# Editing a minibinder against the Euryhalocaulis arginine repressor

The target was the arginine repressor from Euryhalocaulis.

Target sequence: MAGEQKIGAARRRRIVGDFIRNGDAVSQEAIVNHLADRGIAVTQATVSRDLDAIGAIKVRIGGRQGYALTEDVGAAPDLTEERLQELFSEWILAAESAGHLVVIRTPPGSAHMIGDALDRVSWESVAGTVAGDDTIMVIARDGHPVKDLLARVKSLAALD

Starting binder sequence: SEEKAEILFEYFLSLFAEYLRLREEGGDPEEIRKVERRLERSYAFYRAHFGEINPEAAEIMRRLIEIVRSQ

Modelled complex:
């Protein structure tokens, strides 16, 4: 009896995960009904614990509602050039060079986001960033012309 | 605007994906803490500026942050 419950939970959670990936898991009630159709009677409290255990979250993107596995969210590649371009083009107001620096302007309160994104992508040409409230100093690495770094930032920000 | 909110939400999801990868691989604790701080800052900024525009996205971010904080 105890050994069957342990195996049953792992199997139940696999069934829940598969149902979520099909795209039909629109509510916890739908999950309870899906399990019941397979002869597995559980409460919504049990389903809630199962969702937590498999890393599922309720989502609504583009008007579609349901559950998604956080590991599927996490399967996306690292911060790509395309996603960086979206961020830069929406949030960067201006960029210019000053000595070894590229100085970036953003709306108030948003500079940290651009600085964080640059640190994440780890461009060889960037030694580091310092972000204030609406300004970022991007430090060009020795041996990497600041003009090339500026051009890359402006291209991603659609400022060229 | 709604476009800015969507872009920031997608950026947050990319941070969460990095967090999960680092946790699964047994990543450098320093790198994990950096991503945790970035997640917290991104969520705080979103909630303050876009929480009214897209409360459902803000709730998703909150639940993901609770997962992070529970570690």

All structures and outcomes were computed, with each effect inferred by comparing predicted complexes rather than measured.

## Contacts along the target's 52–74 stretch

Against the starting binder, the first baseline, methionine in place of Phe16 was predicted to tie on binding. On the binder's first helix, phenylalanine had rested against the target's Thr70, whereas methionine lay against Val73. One nonpolar contact apparently substituted for another, and the baseline stood.

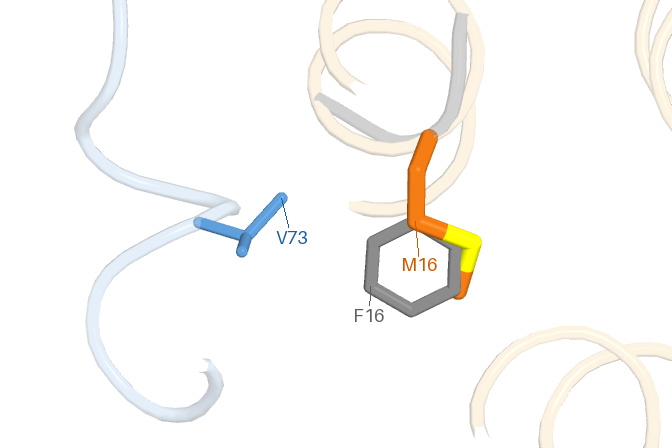
Methionine in place of Phe16 near the target's Val73, with the old binder laid onto the new pose; close-ups show old side chains in gray, new ones in orange and target residues in blue. Dashes in these pictures mark polar contacts in a single prediction; some don't hold up in repeat predictions, and the text doesn't count them.

The computed binding call for tyrosine in place of Phe9 and aspartate in place of Asn54 was a gain. Neither original residue had held a steady contact. Tyr9 lay against the target's Arg60 and hydrogen-bonded to its backbone, while Asp54, in a binder loop, formed a salt bridge with the same arginine, as did the binder's Glu6. Surrounding this positive residue with polar partners plausibly helped, and both edits entered the baseline.

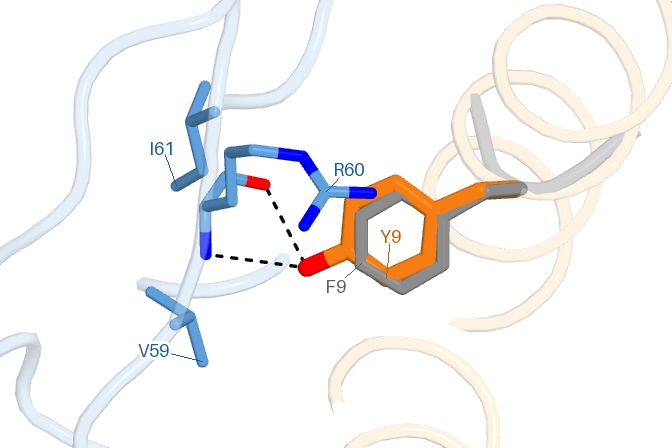
Tyrosine in place of Phe9 beside the target's Val59, Arg60 and Ile61.

In predicted binding, arginine in place of Tyr9 with methionine in place of Ile60 was a step backward. Arg9 gave up the backbone hydrogen bond and brought a positive charge close to the target's Arg60, a likely source of repulsion. On the third helix, Met60 contacted the target's Ile57 instead of Lys58 and Val59. Neither edit was kept.

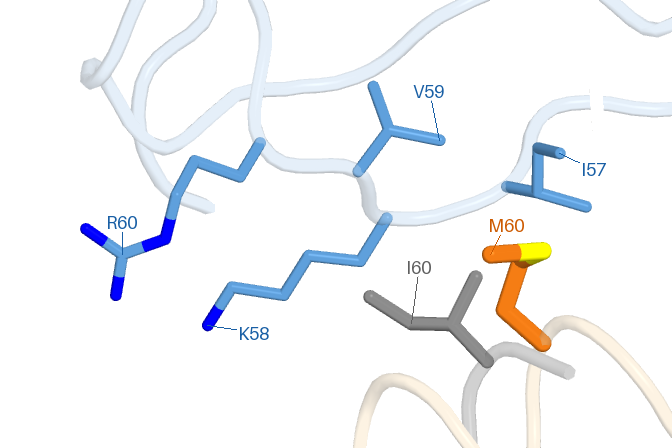
Methionine in place of Ile60 beside the target's strand from Ile57 to Arg60.

## The surface around the target's Trp91 and Asp116

The model suggested that histidine in place of Ile7, asparagine in place of Leu20 and threonine in place of Ile60 left affinity higher than before. His7 retained isoleucine's contacts with the target's Glu86, Leu87, Glu90 and Trp91 and added a hydrogen bond to the tryptophan. Asn20 and Thr60 traded nonpolar contacts for hydrogen bonds to the target's backbone at Thr70 and Lys58, respectively. The binder's Tyr11 also gained a hydrogen bond to the target's Asp116. The credit could not be divided, and all three edits were carried forward.

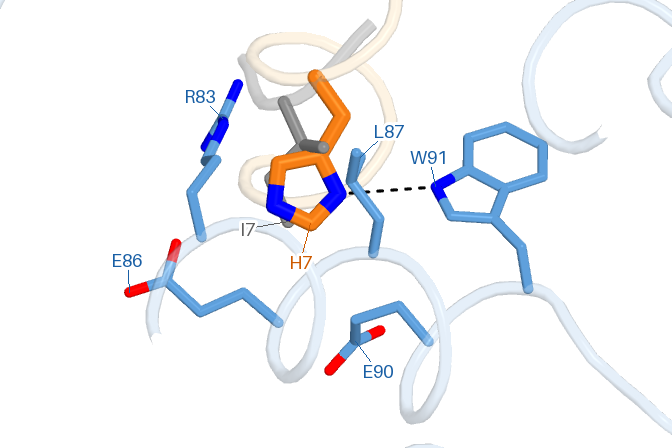
Histidine in place of Ile7 among the target's Arg83, Glu86, Leu87, Glu90 and Trp91.

The variant bearing tyrosine in place of Phe45 was predicted to engage the target more tightly than the baseline did. This second-helix ring kept its contacts with the target's Trp91, Gly109 and Ser110 and now reached Pro107 and Pro108. No new hydrogen bond appeared, so fuller coverage of the loop was the likelier explanation. Tyr45 joined the baseline.

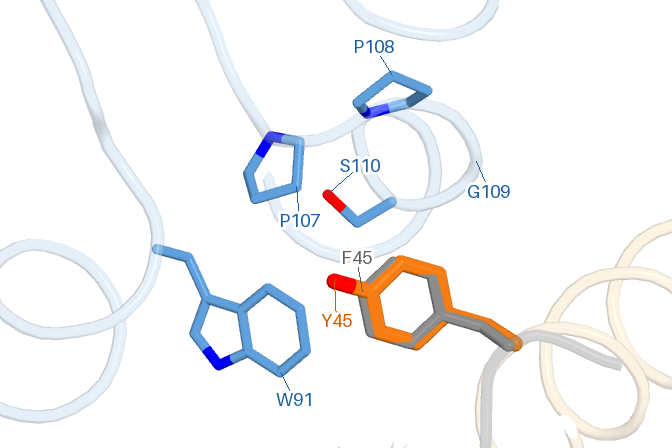
Tyrosine in place of Phe45 against the target's Trp91 and the loop from Pro107 to Ser110.

Introducing arginine in place of Glu6, phenylalanine in place of Tyr11 and proline in place of Gly51 brought a large decline in predicted binding. Arg6 exchanged a salt bridge with the target's Arg60 for one with Glu86, but sat near the like-charged Arg83. Phe11 still lay against the target's His112, Met113 and Asp116, yet lacked the hydroxyl that had bonded to the aspartate. Position 51 made no steady contact with either residue. The variant was set aside.

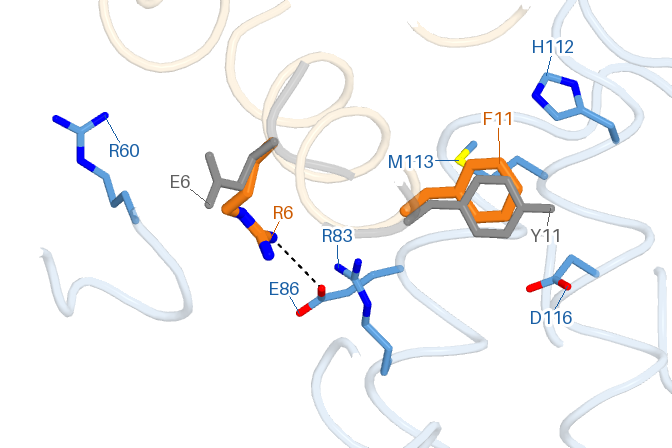
Phenylalanine in place of Tyr11 and arginine in place of Glu6, with the target's Arg60, Arg83, Glu86, His112, Met113 and Asp116.

Against the baseline, glutamine in place of Lys4, leucine in place of Ser42 and glutamine in place of Ala57 were predicted to lose heavily. Gln4 kept a hydrogen bond to the backbone of the target's Glu90 but removed a positive charge from beside that acid. Leu42 could not reproduce serine's hydrogen bond to the target's His112, and position 57 remained peripheral. The binder's Tyr9 also let go of the target's Arg60. Any of these losses could have contributed, and no edit was retained.

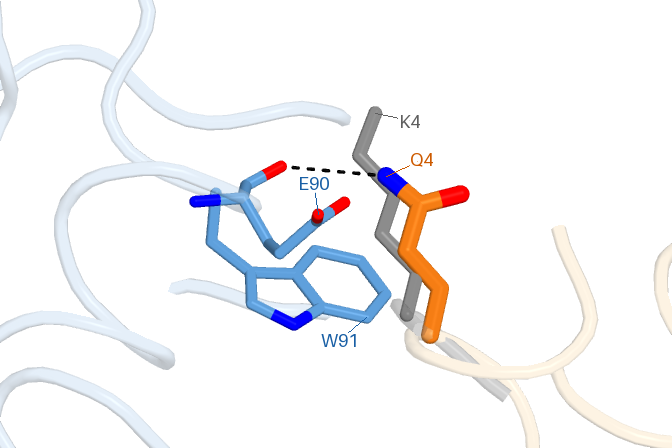
Glutamine in place of Lys4 near the target's Glu90 and Trp91.

The computed call for alanine in place of Glu3, phenylalanine in place of Tyr11 and histidine in place of Phe16 was a large loss. Ala3 removed a negative charge near the target's Glu86 and Glu90, which should have been favorable. However, Phe11 again lacked the bond to the target's Asp116, and the more polar His16 only grazed Thr70 and Val73, against which phenylalanine had packed. The baseline was unchanged.

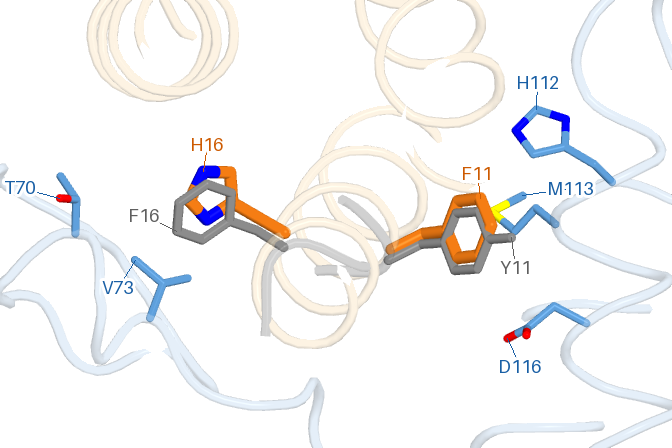
Phenylalanine in place of Tyr11 and histidine in place of Phe16, with the target's Thr70, Val73, His112, Met113 and Asp116.

In modelled binding, phenylalanine in place of Tyr11, methionine in place of Arg63 and valine in place of Ile67 marked a long step backward. Met63 lost arginine's salt bridge to the target's Asp52 and its backbone hydrogen bond at Ala56, and the shorter Val67 scarcely reached Thr70. The target's Asp116 lost both its bond to position 11 and its salt bridge to the binder's Arg38. The edits were dropped. The recurring losses with Phe11 implicated the tyrosine hydroxyl, although its removal was never tested alone.

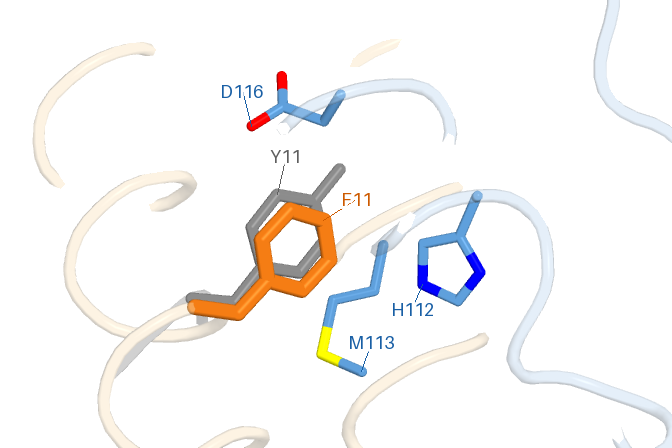
Phenylalanine in place of Tyr11 against the target's His112, Met113 and Asp116.

## The target's acidic residues and their neighbors

The model suggested that glutamate in place of Lys4 left affinity lower than before. Glu4 still touched the target's Trp91, but lost the backbone hydrogen bond to Glu90 and set a negative charge beside that residue. This isolated edit suggested that an acid was poorly suited here, and Lys4 stayed.

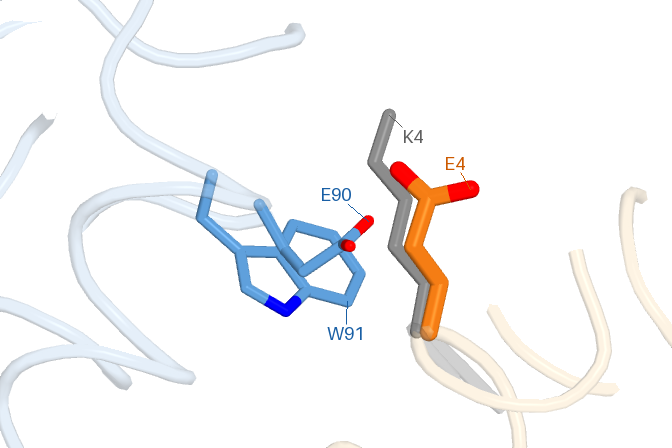
Glutamate in place of Lys4 next to the target's Glu90 and Trp91.

The binder bearing alanine in place of Leu8, leucine in place of Arg38 and tyrosine in place of Phe50 was predicted to engage the target far less tightly. Previously, Arg38 had paired with the target's Asp116, Phe50 had rested on Trp91, and Leu8 had made only glancing contact. Leucine could not supply that salt bridge, but the variant could not be placed reliably on the target, so its contacts offered no explanation. It was discarded.

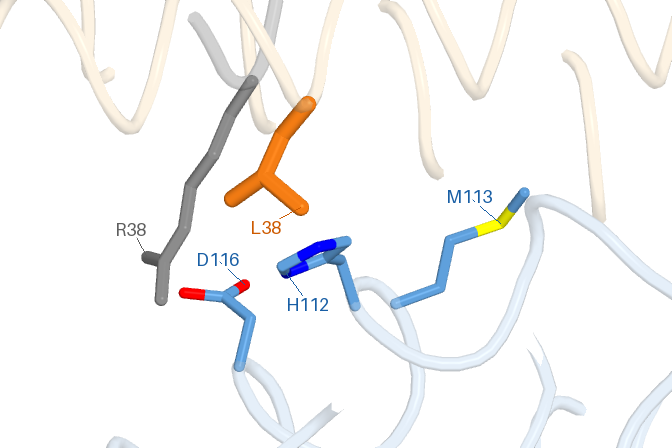
Leucine in place of Arg38, shown with the target's His112, Met113 and Asp116.

Introducing arginine in place of Glu3, glycine in place of Ala17 and lysine in place of Arg38 gave an improvement in predicted binding. Arg3 turned a like-charge encounter with the target's Glu90 into a salt bridge. Lys38 preserved the salt bridge to the target's Asp116 and also packed against it. Gly17 largely withdrew from the target's Val73 and Gly74, while the binder's Asn20 gained a hydrogen bond to the Val73 backbone. The charge reversal was a plausible but unisolated cause, and all three edits entered the baseline.

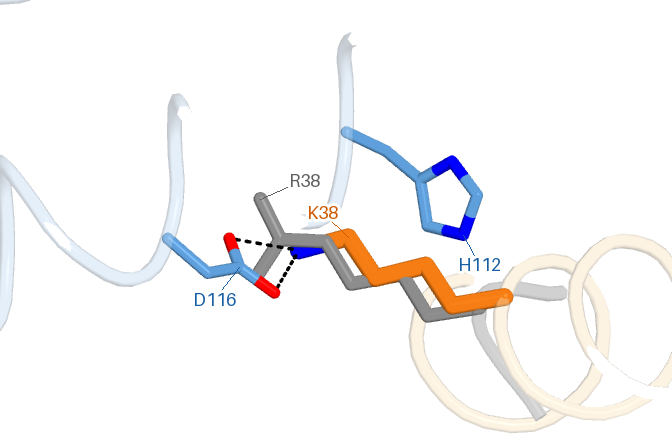
Lysine in place of Arg38 beside the target's His112 and Asp116.

Against the baseline, serine in place of His7 was predicted to lose by a wide margin. Serine still hydrogen-bonded to the target's Trp91, but gave up the ring's packing against Glu86, Leu87, Glu90 and Trp91. The binder's Glu10 also lost its salt bridge to the target's Arg83. A hydrogen bond alone was apparently insufficient without the bulk to fill this site, so His7 remained.

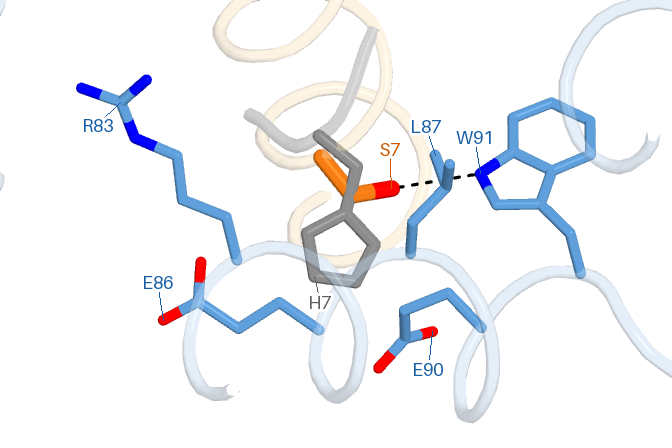
Serine in place of His7 among the target's Arg83, Glu86, Leu87, Glu90 and Trp91.

## Packing along the binder's first helix

The computed call for phenylalanine in place of Leu8, tryptophan in place of Glu10 and asparagine in place of Gln71 was a loss. Where leucine had only brushed the target's Met113, Phe8 contacted Trp91, Ser110, His112 and Met113. Trp10 lay against the target's Leu79 and Arg83, but surrendered glutamate's salt bridge to Arg83 and hydrogen bond to the Gly62 backbone. Position 71 stayed clear of the interface. The added bulk seemingly did not repay the lost polar contacts, and the baseline held.

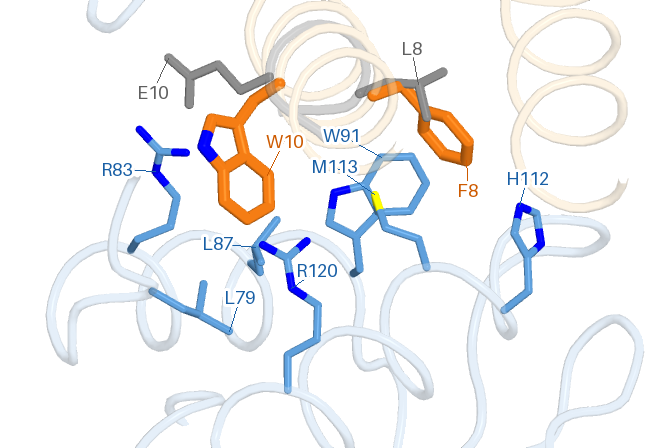
Tryptophan in place of Glu10 and phenylalanine in place of Leu8, with the target's Leu79, Arg83, Trp91, His112 and Met113.

In predicted binding, isoleucine in place of Tyr11, leucine in place of Lys38 and isoleucine in place of Glu56 fell far behind the baseline. Ile11 touched only the target's Met113 and Leu38 only His112, leaving Asp116 without either polar partner. Ile56 still lay against the target's Lys58 but could not form glutamate's salt bridge. Nonpolar side chains appeared ill matched to these charged sites, and none was kept.

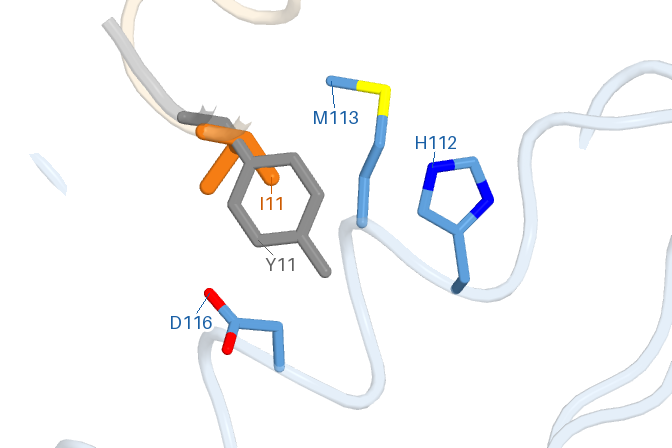
Isoleucine in place of Tyr11 near the target's His112, Met113 and Asp116.

The model suggested that valine in place of His7, aspartate in place of Glu10 and glutamine in place of Asn20 left affinity much lower. Val7 lost all contact with the target's Trp91. Asp10, perhaps too short to reach the target's Arg83 and Gly62, sat instead near the like-charged Glu86. Gln20 preserved both of asparagine's backbone hydrogen bonds, making it the least likely cause. The variant was not adopted.

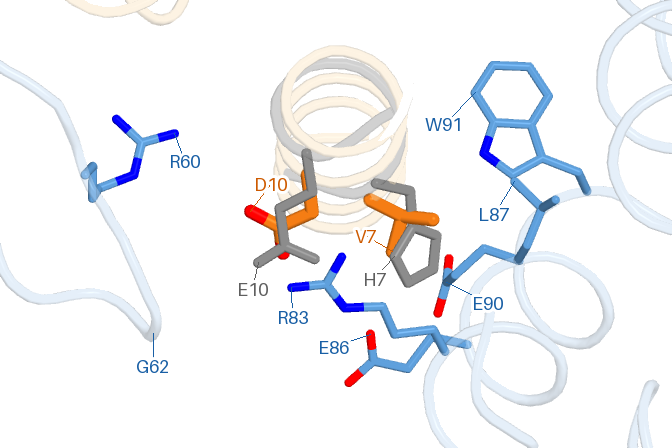
Valine in place of His7 and aspartate in place of Glu10, with the target's Gly62, Arg83, Glu86, Glu90 and Trp91.

The binder bearing methionine in place of Lys4 and phenylalanine in place of Leu8 was expected to engage the target far less tightly. The uncharged Met4 kept contact with the target's Trp91 but left Glu90. Phe8 added packing against the target's Trp91, Ser110 and Met113, yet the binder's Leu13, Ser14 and Lys38 lost contact with the target's Val59, Ala76 and His112, respectively. Both edits were dropped.

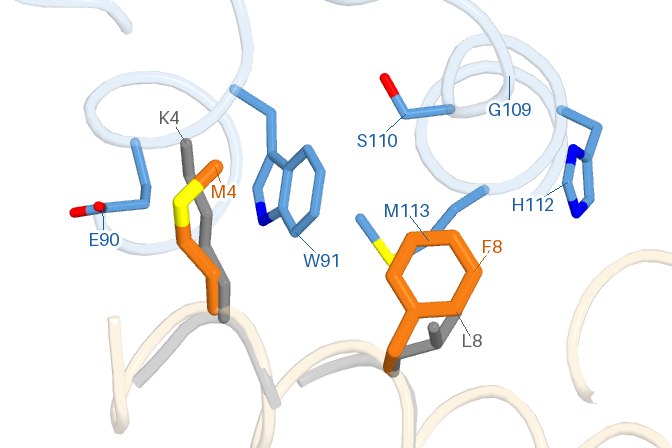
Phenylalanine in place of Leu8 and methionine in place of Lys4, with the target's Glu90, Trp91, Ser110 and Met113.

Introducing glycine in place of Arg3, methionine in place of Leu15 and tyrosine in place of Arg41 produced a decline in predicted binding. Positions 15 and 41 hardly touched the target before or after. The clearest change was the loss of Arg3's salt bridge to the target's Glu90, and glycine may also have loosened the start of the helix. The baseline was retained.

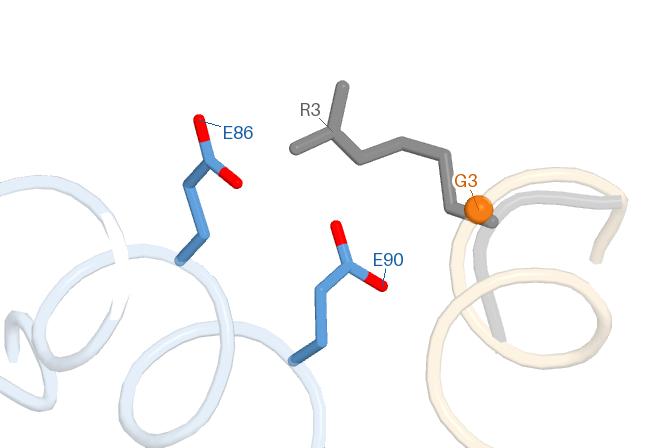
Glycine in place of Arg3 near the target's Glu86 and Glu90.

Against the baseline, phenylalanine in place of Leu8 with alanine in place of Gly27 was predicted to lose. Position 27, in a loop, had no steady contact either way. Phe8 again spread over the target's surface from Trp91 to Met113, while the binder's Ser42 lost its hydrogen bond to the target's His112. As in every Phe8 variant, the binder's Leu13 and Lys38 came away from the target's Val59 and His112, suggesting that the ring displaced other contacts. Neither edit was kept.

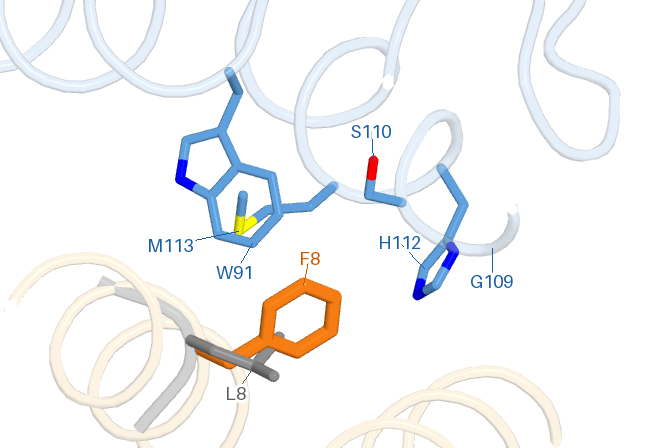
Phenylalanine in place of Leu8 against the target's Trp91, Gly109, Ser110, His112 and Met113.

## What the target favored

The best design overall carried Arg3, His7, Tyr9, Gly17, Asn20, Lys38, Tyr45, Asp54 and Thr60. Its interface was modelled with confidence, and its predicted binding was far better than that of the starting binder.

Final binder sequence: SERKAEHLYEYFLSLFGEYNRLREEGGDPEEIRKVERKLERSYAYYRAHFGEIDPEAAETMRRLIEIVRSQ

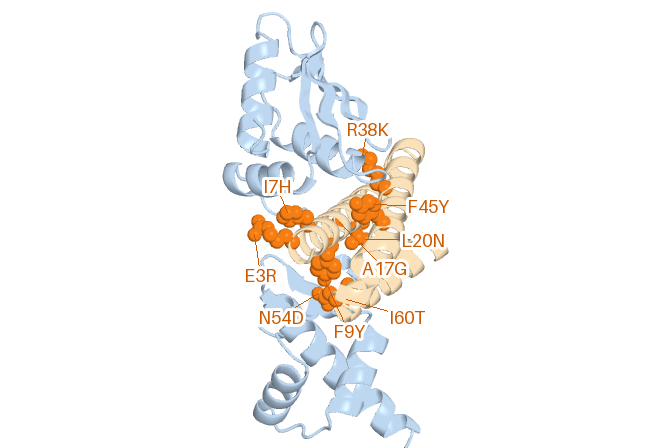
The whole final complex, with the target in pale blue, the binder in pale orange and side chains that differ from the start as orange spheres.

The predictions favored matching the target's charges site by site: basic residues at binder positions 3 and 4 beside Glu90, at 38 for Asp116 and at 63 for Asp52, and acids at 6 and 54 for Arg60, at 10 for Arg83 and at 56 for Lys58. They also favored rings that both packed and hydrogen-bonded, namely the binder's His7 at the target's Trp91, Tyr9 at Arg60 and Tyr11 at Asp116. The binder's Tyr45 covered the target's Trp91 and nearby loop, a nonpolar residue at 16 suited the Thr70–Val73 patch, and small polar residues at 20, 42 and 60 supplied further hydrogen bonds.

The predictions argued against like charges beside the target's Glu90 or Arg60, smaller side chains at binder positions 7 and 10, phenylalanine at 8, and nonpolar replacements for the partners of the target's Asp116. Only the preferences at 4, 7 and 45 and the tolerance for methionine at 16 rested on single edits; the rest were inferred from edits made together and from the modelled contacts.